Engineer: The target is a bacterial SCP2 domain-containing protein. What site does our minibinder face?

Target sequence: MTTKEIFNEMQKRMDGNPAKLAGIKAVYQFDISGADPGIYSVAIADGKGVVSEGTSASADITIAMASNDFADMVEGSLDSITAFMGGKLKVKGDMMLAMQLQSLIK

Starting binder: SEEEIEKLAGWIALSLAERNEEKVKRHLEDVKKALKKVSEEERREIFEEVLEILKREKNPEKLKRYLERFKKLLKDFGFEDILNQ

Folding the sequences together gives this model.
Amino acid sequence: MTTKEIFNEMQKRMDGNPAKLAGIKAVYQFDISGADPGIYSVAIADGKGVVSEGTSASADITIAMASNDFADMVEGSLDSITAFMGGKLKVKGDMMLAMQLQSLIK
Amino acid sequence: SEEEIEKLAGWIALSLAERNEEKVKRHLEDVKKALKKVSEEERREIFEEVLEILKREKNPEKLKRYLERFKKLLKDFGFEDILNQ
């Protein structure tokens, strides 16, 4: 899947399961590098999630990965904790929000 | 170093929050190996940082599960006193 397709799918999953978003109020920025790069923002509040292309001045956490690693992680072939320790997944900001995202992506 | 402490604390926090029990066990076994390679002073700093991260969890059922897993890890290294803070 392309980076754009992954975020389109993420939008669909959030739309289809708003209960999973209950109690979350955060803005995630994803800085995707490598072969299929892009910057995406995911704003979650009031049981709704909205994916937008581009940076967010109000991002609470930034997740940085190369596109191939990001695709592997979403597909389940790359464990997210392993990616974090190996430097493939970089986190800037609130680590508690990173813990919440891990639960939401799966 | 401060950077290494933060990275190891993040590793532990992510592992404690993992929903798949087999993955939790596997990652915590690797965490224990890494913790044996650092000083006792560094272990205390890492565990204190983990506690600060976990305290930010607002869901009491999730927090209870994370703390139960964390207590077992602390016991293995003799740092259960950190939970009294």
């Amino acid at each position: 899947m392309t980076t754009k397709e992954i975020f389109n799918e993420m939008q669909k999953r959030m739309d289809g399961n708003p209960a999973k978003l209950a109690g979350i109020k955060a803005v995630y920025q994803f800085d995707i590098s490598g072969a299929d790069p892009g910057i995406y923002s995911v704003a979650i509040a009031d049981g709704k999630g909205v994916v937008s292309e581009g940076t967010s001045a109000s991002a609470d956490i930034t997740i940085a990965m190369a596109s191939n690693d990001f695709a592997d992680m979403v597909e389940g072939s790359l464990d997210s904790i392993t990616a974090f320790m190996g430097g493939k997944l970089k986190v800037k900001g609130d680590m508690m929000l990173a813990m919440q995202l891990q639960s939401l992506i799966k | 170093s401060e950077e290494e402490i933060e990275k190891l604390a993040g590793w532990i926090a992510l592992s404690l929050a993992e929903r798949n029990e087999e993955k939790v066990k596997r990652h915590l076994e690797d965490v224990k190996k890494a913790l044996k390679k650092v000083s006792e002073e560094e272990r205390r700093e890492i565990f204190e940082e983990v506690l600060e991260i976990l305290k930010r969890e607002k869901n009491p059922e999730k927090l209870k599960r994370y703390l139960e897993r964390f207590k077992k890890l602390l016991k293995d290294f003799g740092f259960e006193d950190i939970l009294n803070q």

Analyst: A mostly helical, hydrophobic patch. Binder helix 1 lies across target I81, F84, M85, M95, A98 and M99, while binder K23 and R56 form salt bridges with target D79 and D94, respectively. The structures are models, and every effect on binding is computed from them rather than measured.

Engineer: What happens with R19P and I53T?

Analyst: Predicted affinity holds about level, so the starting design stays. Binder loop position 19 only grazes the target as arginine or proline. In helix 3, the smaller T53 still rests against target M95 and M96, although binder R56 loses its packing with M96.

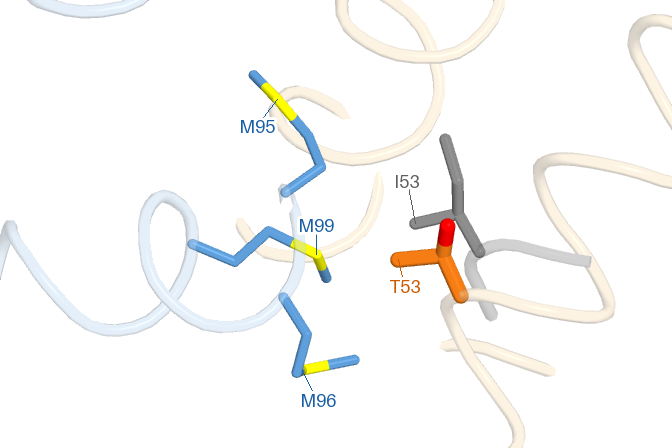
I53T beside target M95, M96 and M99, with the old side chain gray, the new one orange and target residues blue. Each close-up shows one of several predicted models, with close polar atoms joined by dashes; the text goes by what most predictions agree on, which may be fewer bonds.

Engineer: And A13L, in helix 1?

Analyst: Predicted affinity rises, making this the best design so far. Alanine touches only target M99, whereas leucine also reaches M95. The longer hydrophobic side chain probably fills space between the two methionines, outweighing the contact that binder I53 loses with M95.

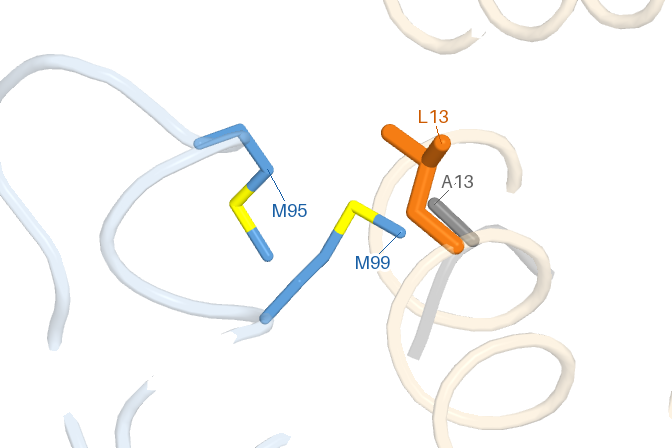
A13L with target M95 and M99.

Engineer: What about E18D with H27M?

Analyst: The pair is computed to be strongly unfavorable and is dropped. The shorter D18 loses the binder loop's hydrogen bond to target Q102 but stays near the like charge of target D79. In helix 2, M27 still touches target I81 but gives up histidine's hydrogen bond to D79. Either loss could contribute.

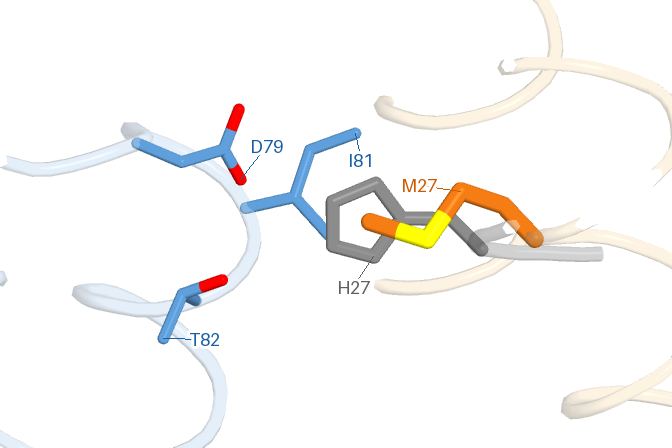
H27M with target D79, I81 and T82.

Engineer: How do K7I, W11Y and E18K fare together?

Analyst: Predicted affinity falls steeply, and none is kept. Beforehand, binder K7 and W11 lie against target M85, K7 hydrogen-bonds to its backbone, and binder E18 bonds to target Q102. The variant has no reliable modelled placement, so its contacts cannot explain the fall.

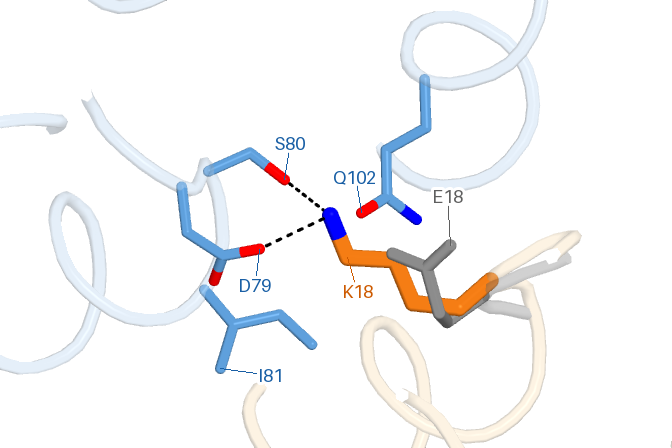
E18K with target D79, S80, I81 and Q102.

Engineer: What does L14F do in helix 1?

Analyst: It is predicted to diminish binding greatly, so leucine stays. Both side chains meet target F84, M95 and A98, but phenylalanine loses M99. Being hydrophobic is apparently not enough here: a broad, rigid ring may fit less well than branched leucine.

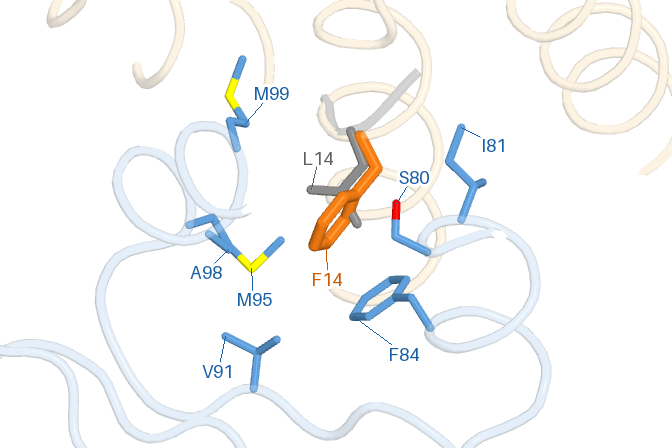
L14F among target residues including F84, M95, A98 and M99.

Engineer: And the charge reversal E22K?

Analyst: Predicted affinity barely moves, and the substitution is left out. This helix 2 position makes no persistent contact with the target with either charge.

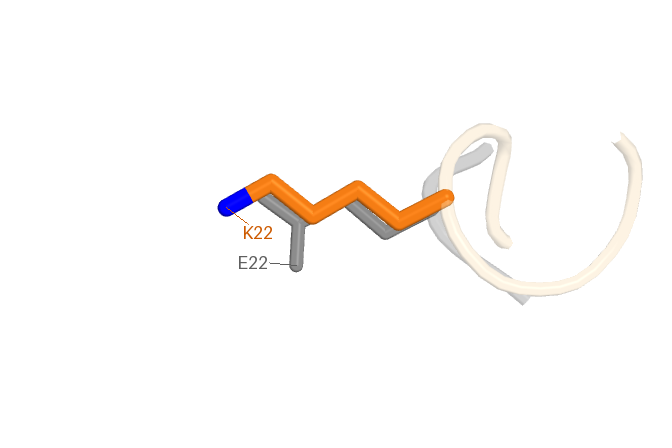
E22K, with no target residue near enough to draw.

Engineer: What comes of W11G plus E57V?

Analyst: They are predicted to boost binding, and both carry forward. In helix 1, tryptophan's packing against target M85 gives way to a glycine that just brushes I81, F84 and M85. Binder loop position 57 grazes target M96 before and after. Binder L14 gains target I81, while binder E18 loses its bond to target Q102. Removing the bulky ring might let the helix settle differently, but neither substitution can be credited alone.

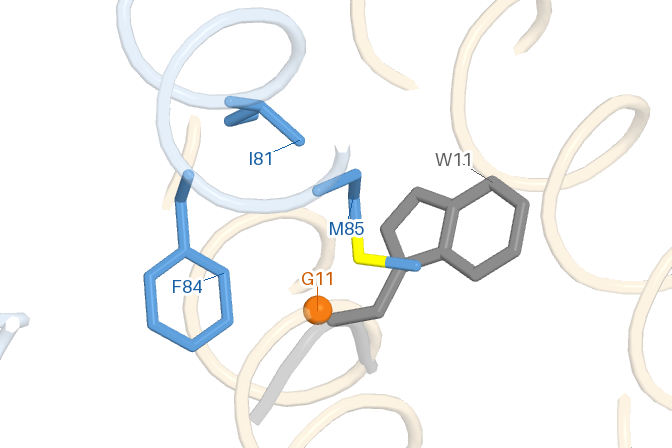
W11G with target I81, F84 and M85.

Engineer: How about E49Q, in helix 3?

Analyst: It is computed to be roughly neutral and is not adopted. Neither the acid nor the amide steadily engages the target.

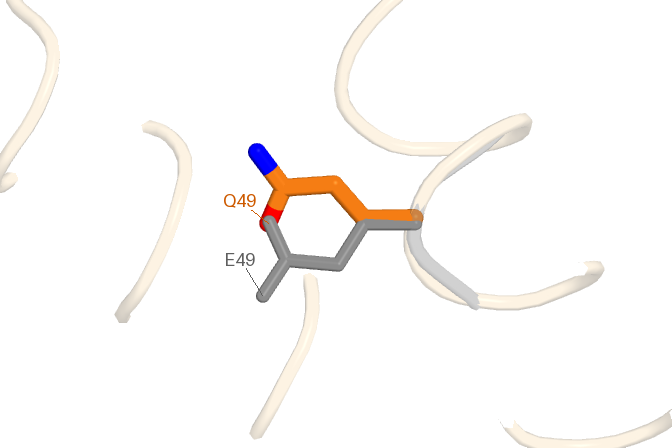
E49Q, with no target residue within drawing range.

Engineer: What follows from L14K?

Analyst: Predicted affinity falls sharply, so L14 remains. Leucine sits among target I81, F84, M95, A98, M99 and Q102, whereas the lysine variant cannot be placed with confidence. A likely reason is the cost of burying a charge in mostly nonpolar surroundings.

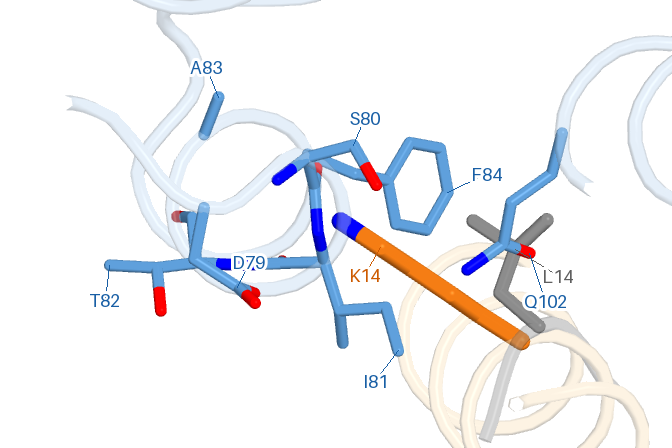
L14K overlaid on the earlier design's pose, with target residues including D79, I81, F84 and Q102.

Engineer: And I53T by itself?

Analyst: Predicted affinity is about the same, and isoleucine stays. Threonine preserves the contact with target M96, though binder L13 loses target M95. This position seems to tolerate a smaller, more polar side chain.

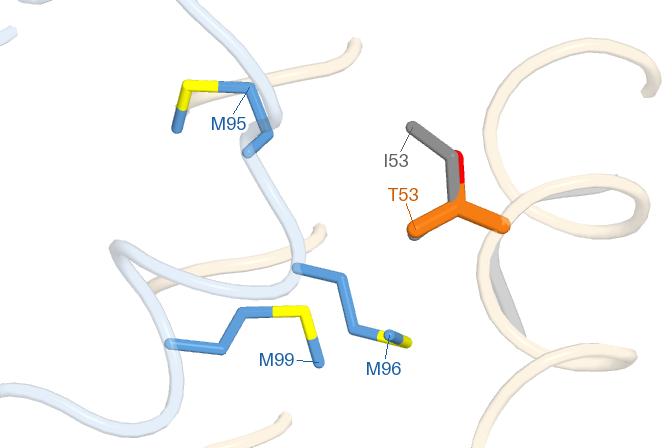
I53T with target M95, M96 and M99.

Engineer: What about combining V31I, A34E and E49Q?

Analyst: That variant is computed to be favorable and becomes the best design so far. In helix 2, I31 just reaches target M85, where valine has no lasting contact. Binder positions 34 and 49 have no steady target partner before or after, so the contacts leave the gain largely unexplained.

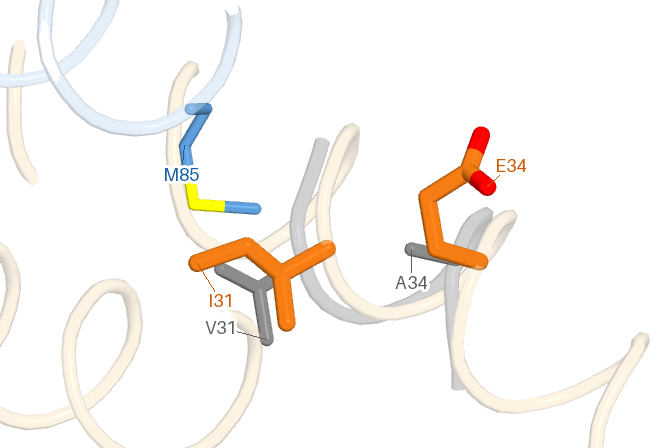
V31I and A34E with target M85.

Engineer: How does a variant with K7Y, H27N and I31F compare?

Analyst: Its predicted affinity falls a long way, and it is discarded. Binder Y7 keeps target M85, bonds to its backbone and adds F84, while binder F31 packs against target I81 and M85. But N27 loses histidine's hydrogen bond to target D79 and its contact with T82, and binder L14 loses target M99. The added aromatic packing apparently cannot compensate.

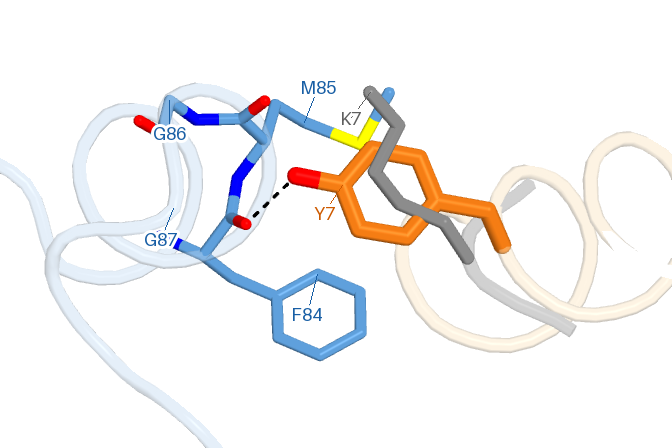
K7Y with target F84, M85, G86 and G87.

Engineer: And K7R alongside L14Q?

Analyst: They are predicted to diminish binding severely, and neither is retained. R7 trades lysine's packing against target M85 for a hydrogen bond to its backbone. Q14 keeps target I81 but loses F84, M95, A98 and M99. A polar amide plausibly suits this patch poorly, though its effect is not isolated.

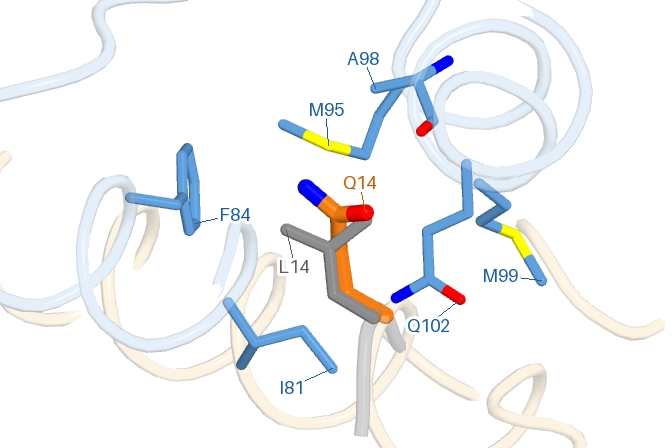
L14Q with target I81, F84, M95, A98, M99 and Q102.

Engineer: What do E6R, G10I and S15T do, all in helix 1?

Analyst: Predicted affinity rises, and all three join the best design so far. Where glycine only skims the surface, I10 packs against target F84, V91 and M95. R6, unlike glutamate, rests on M95 and hydrogen-bonds to the backbone of target G93. Position 15 still just brushes target I81. Binder K7, A9 and E18 gain target F84, M95 and I81, respectively, while binder L14 gives up target I81, M95 and A98. Filling the space at position 10 may help, but the gain belongs to the combination.

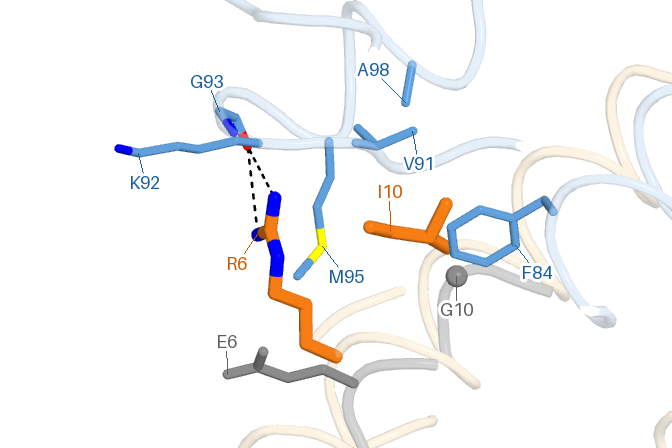
G10I and E6R with target residues including F84, V91, G93 and M95.

Engineer: What about R6Y, I53Y and R56H?

Analyst: The set is computed to be highly unfavorable and is put aside. Y6 loses the bond to target G93 and scarcely reaches M95. Y53 keeps target M95 and M96, but H56, also in helix 3, loses both M96 and the salt bridge to target D94. Other contacts shift both ways. The rings probably cannot replace the arginines' reach and charge.

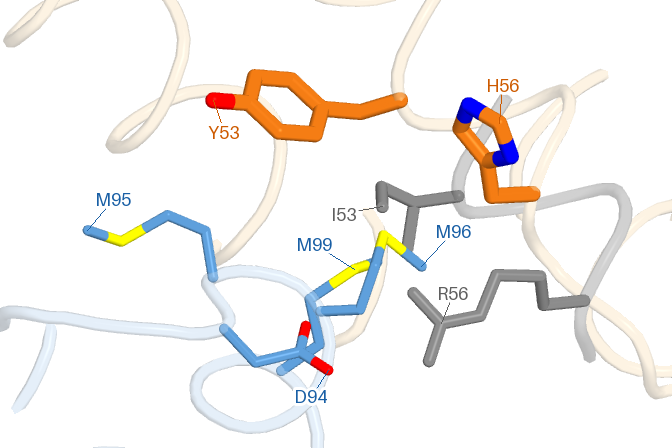
I53Y and R56H with target D94, M95, M96 and M99.

Engineer: And R6E with N20D?

Analyst: Predicted affinity is essentially unchanged, so the design stays as it is. E6 loses the bond to target G93 but still lies against M95, suggesting that this bond is dispensable. Binder loop position 20 has no stable target contact either way.

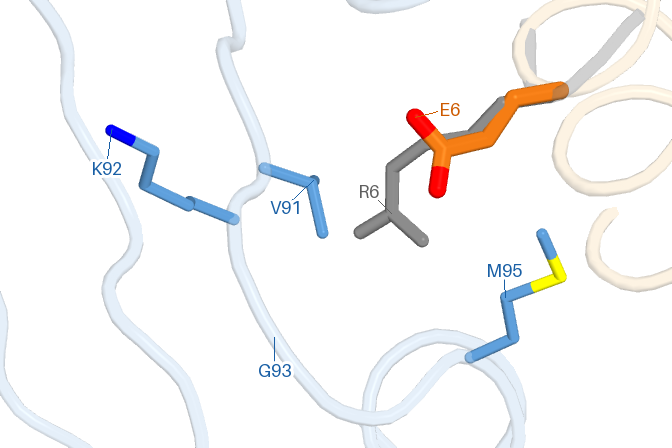
R6E with target V91, K92, G93 and M95.

Engineer: How does L14V turn out?

Analyst: It is predicted to diminish binding, and leucine is kept. Valine exchanges leucine's contact with target F84 for I81 and A98, and binder E18 regains its bond to target Q102. Taken with the other substitutions here, this suggests that leucine's length and shape matter along with its nonpolar character.

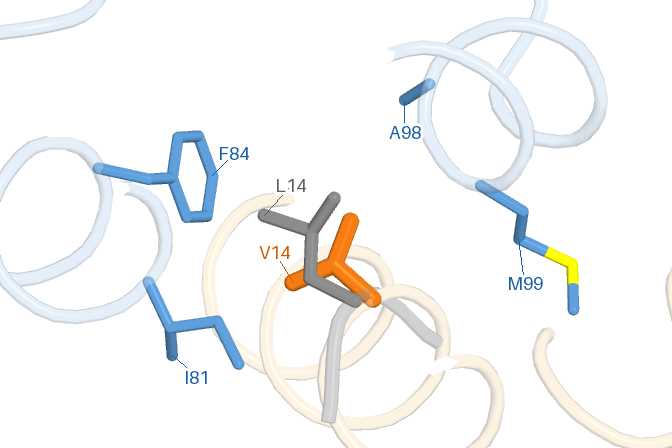
L14V with target I81, F84, A98 and M99.

Engineer: What is the effect of I5V, R6E and E48K?

Analyst: They are computed to make little difference and are not carried forward. Binder positions 5 and 48 form no lasting target contacts before or after. E6 again keeps target M95 without the bond to G93.

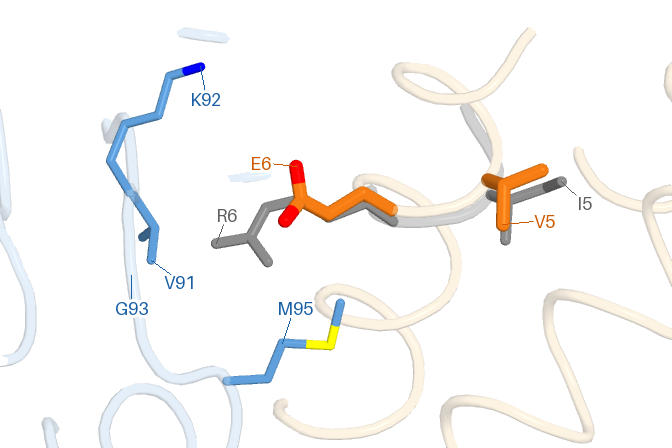
R6E and I5V with target V91, K92, G93 and M95.

Engineer: And L54Q with Y66F?

Analyst: Predicted affinity falls heavily, so both are dropped. In helix 3, Q54 loses leucine's faint contact with target M99, while F66 in helix 4 packs against M99 as tyrosine does. Binder L14 gains target A98, but binder A9 and E18 lose target M95 and I81, respectively. These modest shifts do not clearly explain the fall; the binder's own packing may be disturbed.

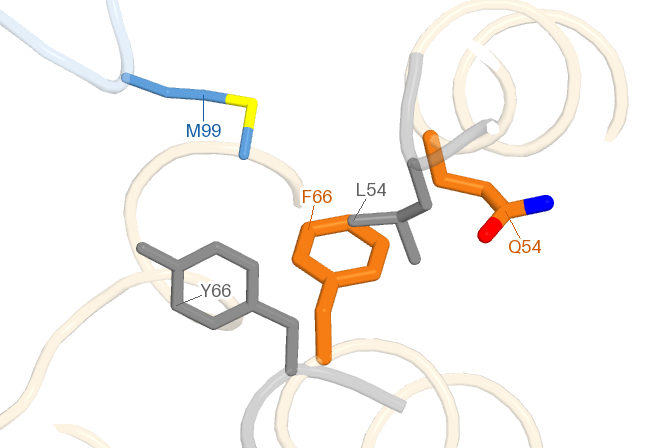
Y66F and L54Q with target M99.

Engineer: Which design is best overall?

Analyst: The one carrying E6R, G10I, W11G, A13L, S15T, V31I, A34E, E49Q and E57V. Its predicted affinity is far above the starting design's, and its interface is modelled with confidence.

Final binder: SEEEIRKLAIGILLTLAERNEEKVKRHLEDIKKELKKVSEEERREIFEQVLEILKRVKNPEKLKRYLERFKKLLKDFGFEDILNQ

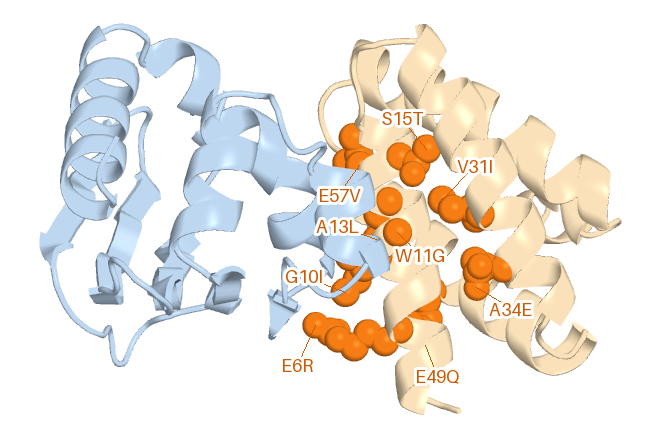
The whole final complex, with the target pale blue, the binder pale orange and side chains that differ from the start as orange spheres.

Engineer: So what does this target want from a binder?

Analyst: The predictions favor an aliphatic face on helix 1: I10 against target F84, V91 and M95, L13 spanning target M95 and M99, and leucine at 14 against target F84. Binder K7 covers target M85, I53 and V57 meet target M96, and A17 and Y66 meet target M99. Polar partners flank this patch, with binder K23 and H27 engaging target D79 and binder R56 pairing with target D94. Binder position 6 accepts arginine or glutamate, and 53 tolerates threonine.

They disfavor phenylalanine, lysine or valine at binder position 14. Variants that put glutamine at 14 or 54, or break the polar contacts of H27 or R56, also have much lower predicted affinity, although each of those carries other substitutions too.